# An antibody against a clostridial DUF2922 protein

The surface covered by this antibody Fv consisted of a lysine-rich strand and neighboring loops on a DUF2922 domain-containing protein from an uncultured Clostridium species.

Target sequence: MFEKVLVMTFTNGTGKKFSLKLKDLVEDLDQVALVEIMDTIIENEIFTVGDYPLIEKVKCELIATETTPFKVA

Starting design: VH: QVQLQQSGAELVRPGASVTLSCKASGYGVVIHEIHWVKQTPVHGLEWIGTIDTDDGKTAYNQKFKGKAILTAGKSSSTAYMELRSLTSEDSAVYYCTGDDGSGWYWGQGTLVTVSA VL: DVVMTQTPLSLPVSLGDQASISCRSSQSLVDKYGFNLLHWYLQKPGQSPNLLIYKASKRFSGVPDRFSGSGSGTDFTLKISRVEAEDLGVYFCSQDYQLPATFGGGTKLEIK

The predicted pose of the binder on its target:
């Protein structure tokens, strides 16, 4: 079983880090597109967490998980 | 929204160590700042420390330095607290909390009983 | 450390009464955005604390409107307009403006 999760990490106005997870069905986006998405989130204040805007990009990661079942009989 | 699931109750002997776990679950917003709180009838609620589960950075209440050690799992979904050199004064309910900027969400608590 | 002083320690009431709980901090809890980083929790018997009011006056999702918070800076109040049996328990104020985070000593709301 194979899963991909896109994780975008930001800081808010108090300096605390938060991540937005997008699971499954994420198209392969290049770095330019990912940066533009994150910039749009910040610039337009599309998300607030606890009434504080996200203000700075920290990182963007794709976490891929592969489950290989093992037979025991 | 955010759910914190803590490990089960512990019955331990003086001088031992115990490690408690706290697992965050949910989709959407991931909270990285996890706090640990001790509750006893005598002292009420006492903040132990915090960890950023993304990078492992910690801050401790001076009262608990050397007693508590906070770590984070590789997946950033689990935080751990090791309590060292247990004494009867360490018997308490221990909570983990998450801070989404609105206030704290609390786990269900883990009872630690230190008994000879 | 920020000292949180909560009064009263015990608040006996009859169901339907109004209840009022005070919390004072040893320094201002106002952040650079103008929010008061003072929060109220209810711990019902056998449960963990549950958030009621955050940032002094904002009701958490699902909290009945009979709960209200007010105050700013160093002086804060939690009011319950009509106490119901499900409201019984211990109320705590807390601050996370400055580490270590600190808590009031609690107010036990109980039936006369």
């Amino acid at each position: 079983m194979f899963e991909k999760v896109l994780v975008m990490t930001f800081t808010n106005g108090t300096g605390k880090k938060f991540s937005l997870k997008l699971k499954d069905l994420v198209e392969d986006l290049d770095q330019v597109a990912l940066v533009e998405i994150m910039d749009t989130i910040i610039e337009n204040e599309i998300f607030t967490v606890g009434d504080y805007p996200l203000i700075e990009k920290v990182k963007c990661e794709l976490i891929a998980t592969e489950t290989t079942p093992f037979k025991v009989a | 929204q955010v759910q914190l699931q803590q490990s089960g109750a512990e019955l331990v002997r003086p001088g031992a160590s115990v490690t408690l776990s706290c697992k965050a679950s949910g989709y959407g917003v991931v909270i990285h700042e996890i706090h640990w709180v001790k509750q006893t009838p005598v002292h009420g609620l006492e903040w132990i420390g915090t960890i950023d589960t993304d990078d492992g950075k910690t801050a401790y209440n001076q009262k608990f330095k050397g007693k508590a050690i906070l770590t984070a799992g590789k997946s950033s979904s689990t935080a751990y607290m090791e309590l060292r050199s247990l004494t009867s004064e360490d018997s308490a309910v221990y909570y983990c909390t998450g801070d989404d900027g609105s206030g704290w969400y609390w786990g269900q608590g883990t009872l630690v009983t230190v008994s000879a | 450390d920020v000292v949180m002083t909560q009064t009263p320690l015990s608040l006996p009431v009859s169901l339907g009464d109004q209840a009022s709980i005070s919390c004072r901090s040893s320094q201002s809890l106002v952040d650079k955005y103008g929010f008061n980083l003072l929060h109220w929790y209810l711990q019902k018997p056998g449960q963990s604390p549950n958030l009621l009011i955050y940032k002094a006056s904002k009701r958490f999702s699902g909290v009945p409107d009979r709960f209200s918070g007010s105050g700013s800076g160093t002086d804060f109040t939690l009011k319950i307009s009509r106490v119901e049996a499900e409201d019984l328990g211990v109320y705590f104020c807390s601050q996370d403006y400055q580490l270590p985070a600190t808590f009031g000593g609690g107010t036990k709301l109980e039936i006369k």

Residues are numbered sequentially along each chain. At the start, heavy-chain CDR-H1 lay along the target strand around F18 to K21, acidic heavy-chain residues met target K16, K17 and K59, and the light chain covered target D51 and Y52. All structures and binding changes here were computed by a model that predicts and scores interfaces, and none was measured.

## The heavy-chain loops

The first variant changed heavy-chain D to Y at position 100 and G to N at position 101, and the modelled interaction stayed about level. Y100 lost the backbone hydrogen bond to target G50, while N101 only grazed target V49 and G50. The starting sequence remained the working design.

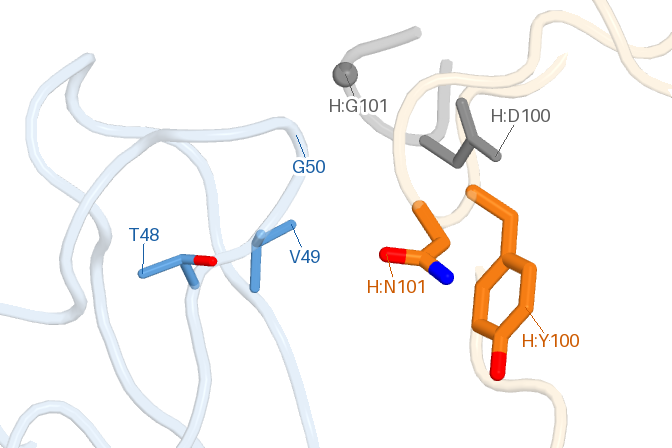
Heavy-chain D to Y at 100 and G to N at 101 near target T48, V49 and G50, with old side chains gray, new ones orange and target residues blue. Dashes in these pictures mark polar contacts in a single prediction; the text follows the consensus of the predictions, so the two can differ.

Heavy-chain D to L at position 54, with G to E at position 101, made little predicted difference. L54 gave up the salt bridges to target K17 and K59 but rested against both. E101 gained a hydrogen bond to target N12 and contact with F18 and Y52, possibly offset by its nearness to the like-charged target D51.

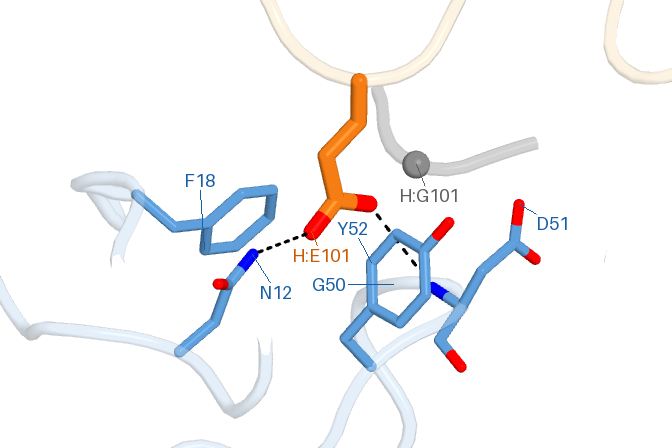
Heavy-chain G to E at 101, with target N12, F18, G50, D51 and Y52.

The calculation was indifferent to heavy-chain V to N at position 29. Valine had leaned on target F18 and L20, whereas the polar asparagine only brushed this area, suggesting that the valine contact contributed little.

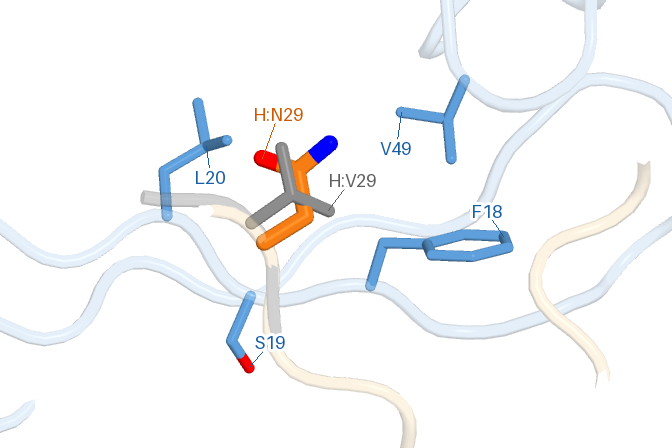
Heavy-chain V to N at 29, with target F18, S19, L20 and V49.

Heavy-chain D to F at position 54 was expected neither to help nor to hurt. The ring lay against target T9, K17, V58 and K59. Lysine has a long hydrocarbon stem, so nonpolar contact may have compensated for the lost salt bridges.

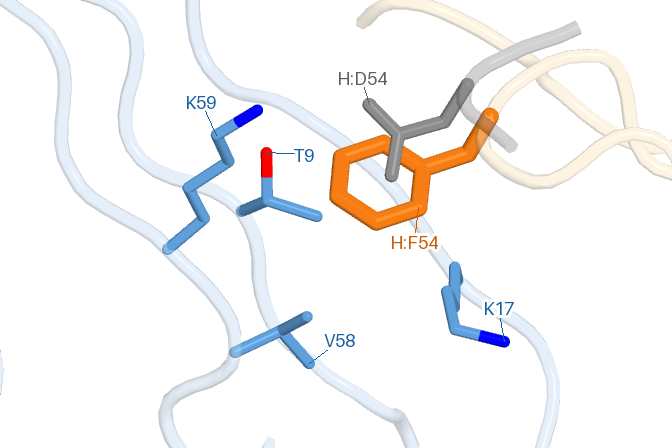
Heavy-chain D to F at 54, with target T9, K17, V58 and K59.

With heavy-chain D to E at position 54 and G to Q at position 101, predicted binding again held steady. E54 touched target K17 and K59 but formed a salt bridge only with K59. Q101 reached target F18 as heavy-chain V29 and H32 lost contact with it, perhaps an even exchange.

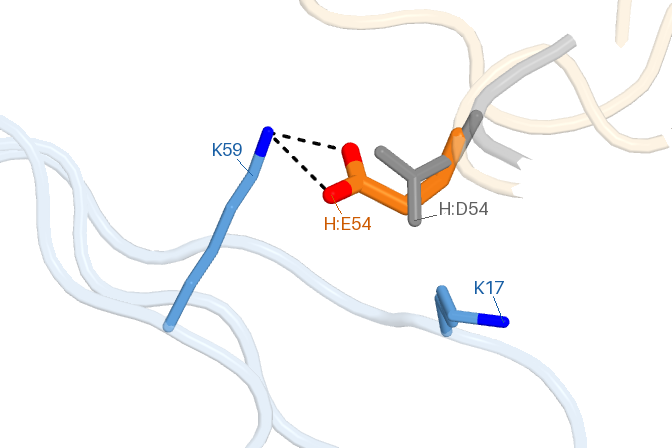
Heavy-chain D to E at 54, with target K17 and K59.

Pairing heavy-chain G to A at position 101 with light-chain D to V at position 96 left the score essentially unchanged. The alanine touched target K16 and Y52, and heavy-chain S102 replaced D100 in hydrogen bonding to target G50. Light-chain position 96 had no lasting target contact in either form.

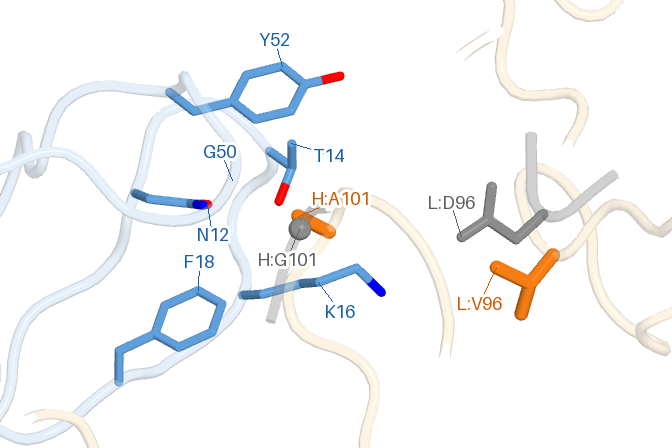
Heavy-chain G to A at 101 and light-chain D to V at 96, with target N12, T14, K16, F18, G50 and Y52.

Heavy-chain G to F at position 28 and S to N at position 102 were together neutral in the calculation. F28 kept the backbone hydrogen bond to target K21 and reached F47, while N102 settled against target G50. The added contact brought no evident advantage.

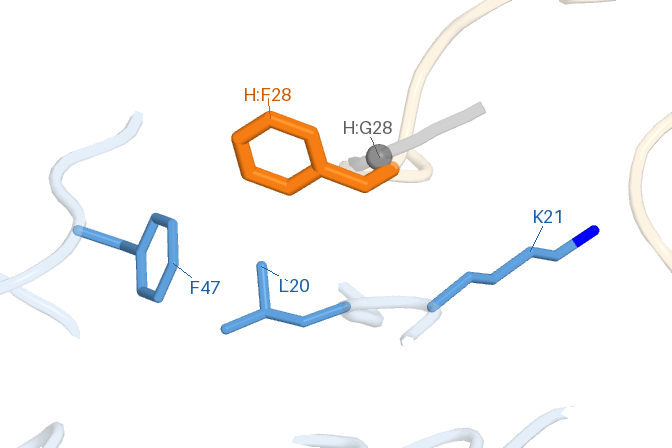
Heavy-chain G to F at 28, with target L20, K21 and F47.

When heavy-chain V to L at position 29 was combined with D to E at position 54, the modelled interaction got stronger. L29 kept target F18 and traded L20 for V49. E54 retained the salt bridges to target K17 and K59 and lay against both, and heavy-chain Y27 gained contact with target V5 and K21. Longer side chains may have fitted better, although neither edit was tried alone. Both entered the working design.

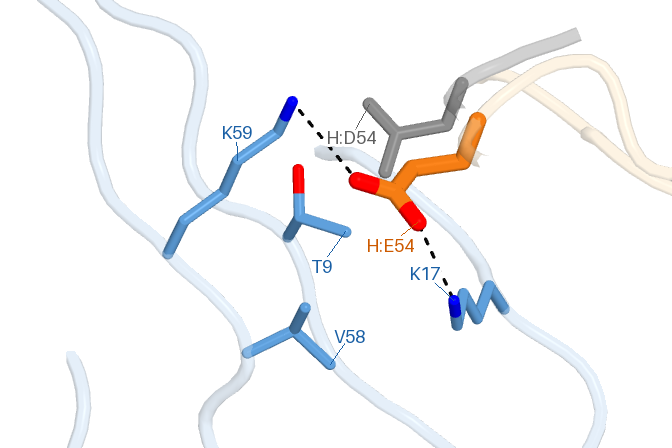
Heavy-chain D to E at 54, with target T9, K17, V58 and K59.

Heavy-chain D to P at position 55 was predicted to diminish binding. Proline could not keep the salt bridge to target K17, and heavy-chain E54 lost its own, though heavy-chain D52 gained one. Removing the charge or stiffening the loop could explain the result, and the aspartate stayed.

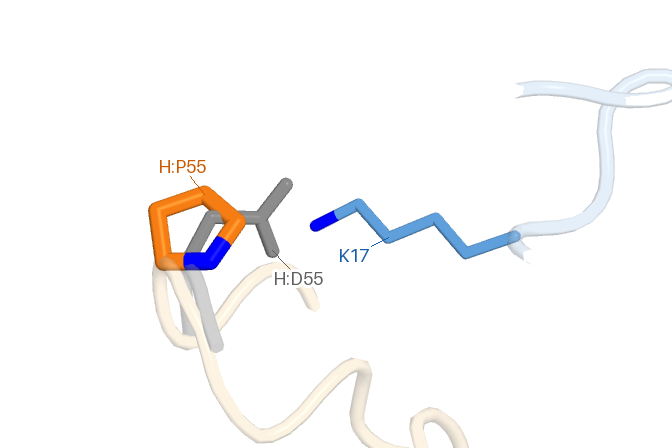
Heavy-chain D to P at 55, with target K17.

## The light-chain loops and their heavy-chain neighbors

Light-chain A to L at position 101 was favored by the calculation. Neither residue made sustained contact with the target, so the effect was presumably indirect. Heavy-chain G101 gained a backbone hydrogen bond to target D51, light-chain K55 switched its hydrogen bond from target G50 to Y52, and heavy-chain D99 lost its salt bridge to target K16. The leucine was carried forward.

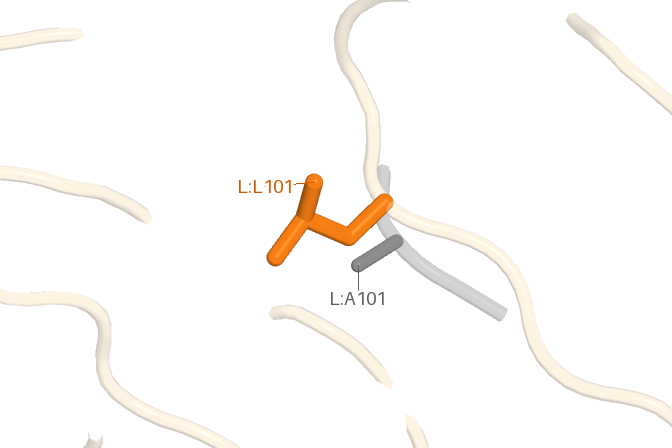
Light-chain A to L at 101, with no target residue close enough to draw.

The variant with heavy-chain Y to L at position 27 and light-chain K to T at position 55 was far inferior by the score. L27 lost the tyrosine's contacts with target V5, K21 and K23. T55 lacked the lysine's salt bridge to target D51 and its hydrogen bond and packing with Y52. Either loss could have dominated, and neither edit was kept.

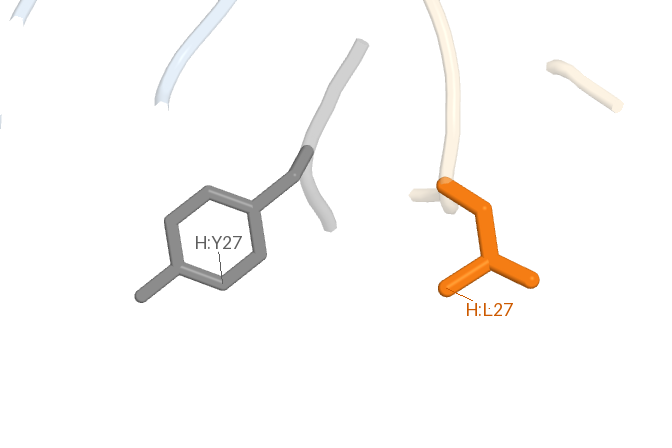
Heavy-chain Y to L at 27, with no target residue close enough to draw.

Light-chain F to Y at position 35 had no appreciable effect on predicted binding. Both rings rested on target D51 and Y52, and the added hydroxyl found no target partner. Phenylalanine remained.

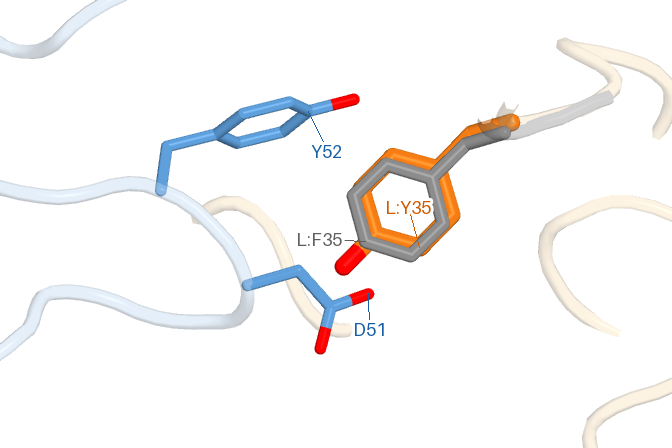
Light-chain F to Y at 35, with target D51 and Y52.

Heavy-chain G to Y at position 28, together with D to T at position 99, was predicted to boost binding. Y28 simply preserved the backbone bond to target K21. T99 lay against target K16, where the aspartate had already lost its salt bridge, and heavy-chain S102 gained hydrogen bonds to target D51. A closer CDR-H3 fit is plausible, but the edits' contributions could not be separated. Both joined the working design.

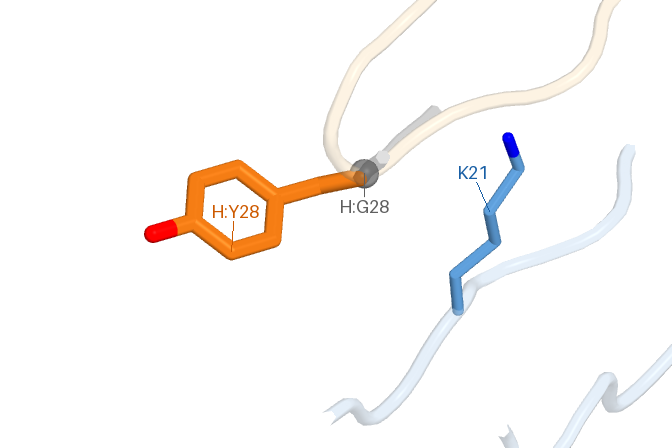
Heavy-chain G to Y at 28, with target K21.

## Around the target's D51 and Y52 loop

Heavy-chain D to N at position 100 with light-chain Y to W at position 54 was disfavored by the calculation. N100, like the aspartate, only skimmed the target. The larger framework residue W54 pressed against target D51, while heavy-chain S102 lost its bond to that side chain and light-chain K55 lost packing there. Crowding may have been responsible, and the pair was dropped.

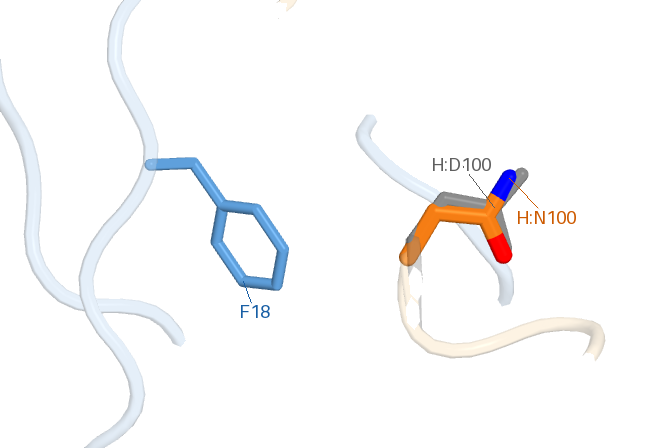
Heavy-chain D to N at 100, with target F18.

The modelled interaction got weaker with light-chain Y to H at position 33. Tyrosine had spanned target G13, Y52 and P53, whereas histidine reached only Y52. Hydrogen bonds from heavy-chain G101 to target D51 and from light-chain K32 to target G13 also vanished. The larger ring probably helped seat the antibody across both loops, and it was retained.

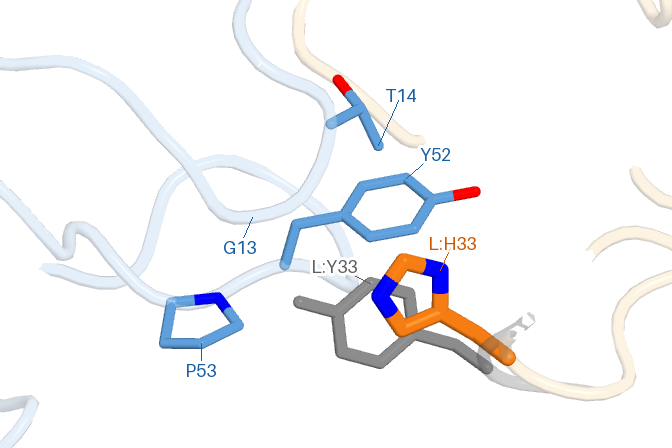
Light-chain Y to H at 33, with target G13, T14, Y52 and P53.

Heavy-chain Y to H at position 28 plus light-chain Y to S at position 33 was expected to hurt binding. H28 kept the backbone bond to target K21, but S33 scarcely reached target Y52, and the same neighboring hydrogen bonds disappeared. The resemblance to the preceding variant pointed toward position 33, without clearing position 28. Neither edit was adopted.

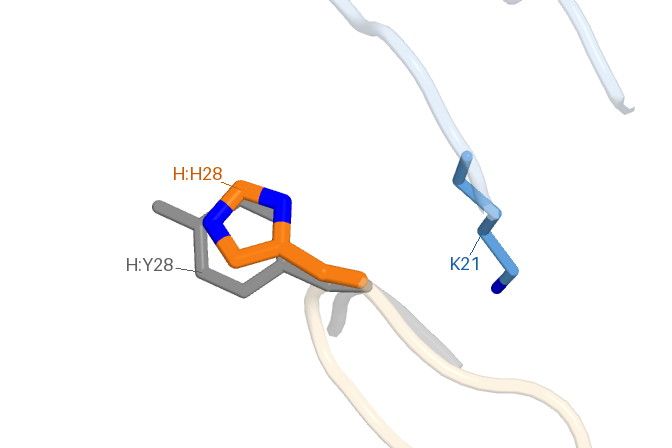
Heavy-chain Y to H at 28, with target K21.

## What the target wants from a binder

The best design carried heavy-chain Y28, L29, E54 and T99 and light-chain L101. It was far superior to the start by the score, with a moderately confident predicted interface.

Final design: VH: QVQLQQSGAELVRPGASVTLSCKASGYYLVIHEIHWVKQTPVHGLEWIGTIDTEDGKTAYNQKFKGKAILTAGKSSSTAYMELRSLTSEDSAVYYCTGTDGSGWYWGQGTLVTVSA VL: DVVMTQTPLSLPVSLGDQASISCRSSQSLVDKYGFNLLHWYLQKPGQSPNLLIYKASKRFSGVPDRFSGSGSGTDFTLKISRVEAEDLGVYFCSQDYQLPLTFGGGTKLEIK

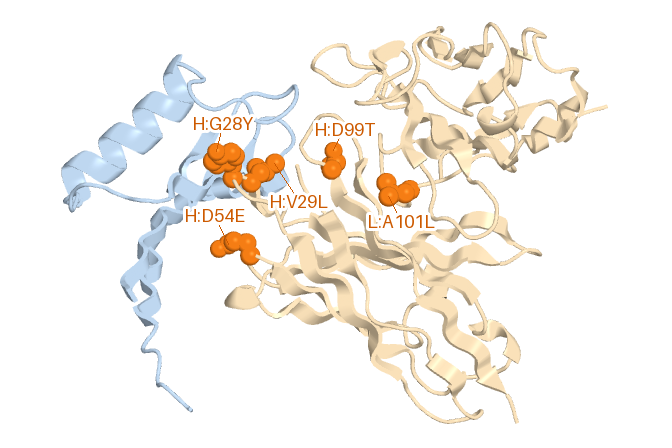
The final complex, with the target pale blue, the binder pale orange and the side chains that differ from the start as orange spheres.

The predictions favored a CDR-H1 backbone hydrogen-bonded to target S19 and K21, with hydrophobic heavy-chain L29 and I31 over target F18. They also favored an acidic CDR-H2 facing target K17 and K59, with aspartate rather than proline at heavy-chain position 55. Heavy-chain position 54 was more forgiving and accepted nonpolar side chains.

Across the target loops, the calculation preferred tyrosine at light-chain position 33, accepted either F or Y at position 35, and favored leucine at position 101, away from the target. In the best design, target D51 met lysines at light-chain positions 55 and 58 and hydrogen bonds from heavy-chain G101 and S102.

The changes to avoid, by these predictions, were shrinking light-chain Y33, replacing heavy-chain Y27 and light-chain K55 together, and combining heavy-chain N100 with light-chain W54. Added contacts alone often left predicted binding unchanged.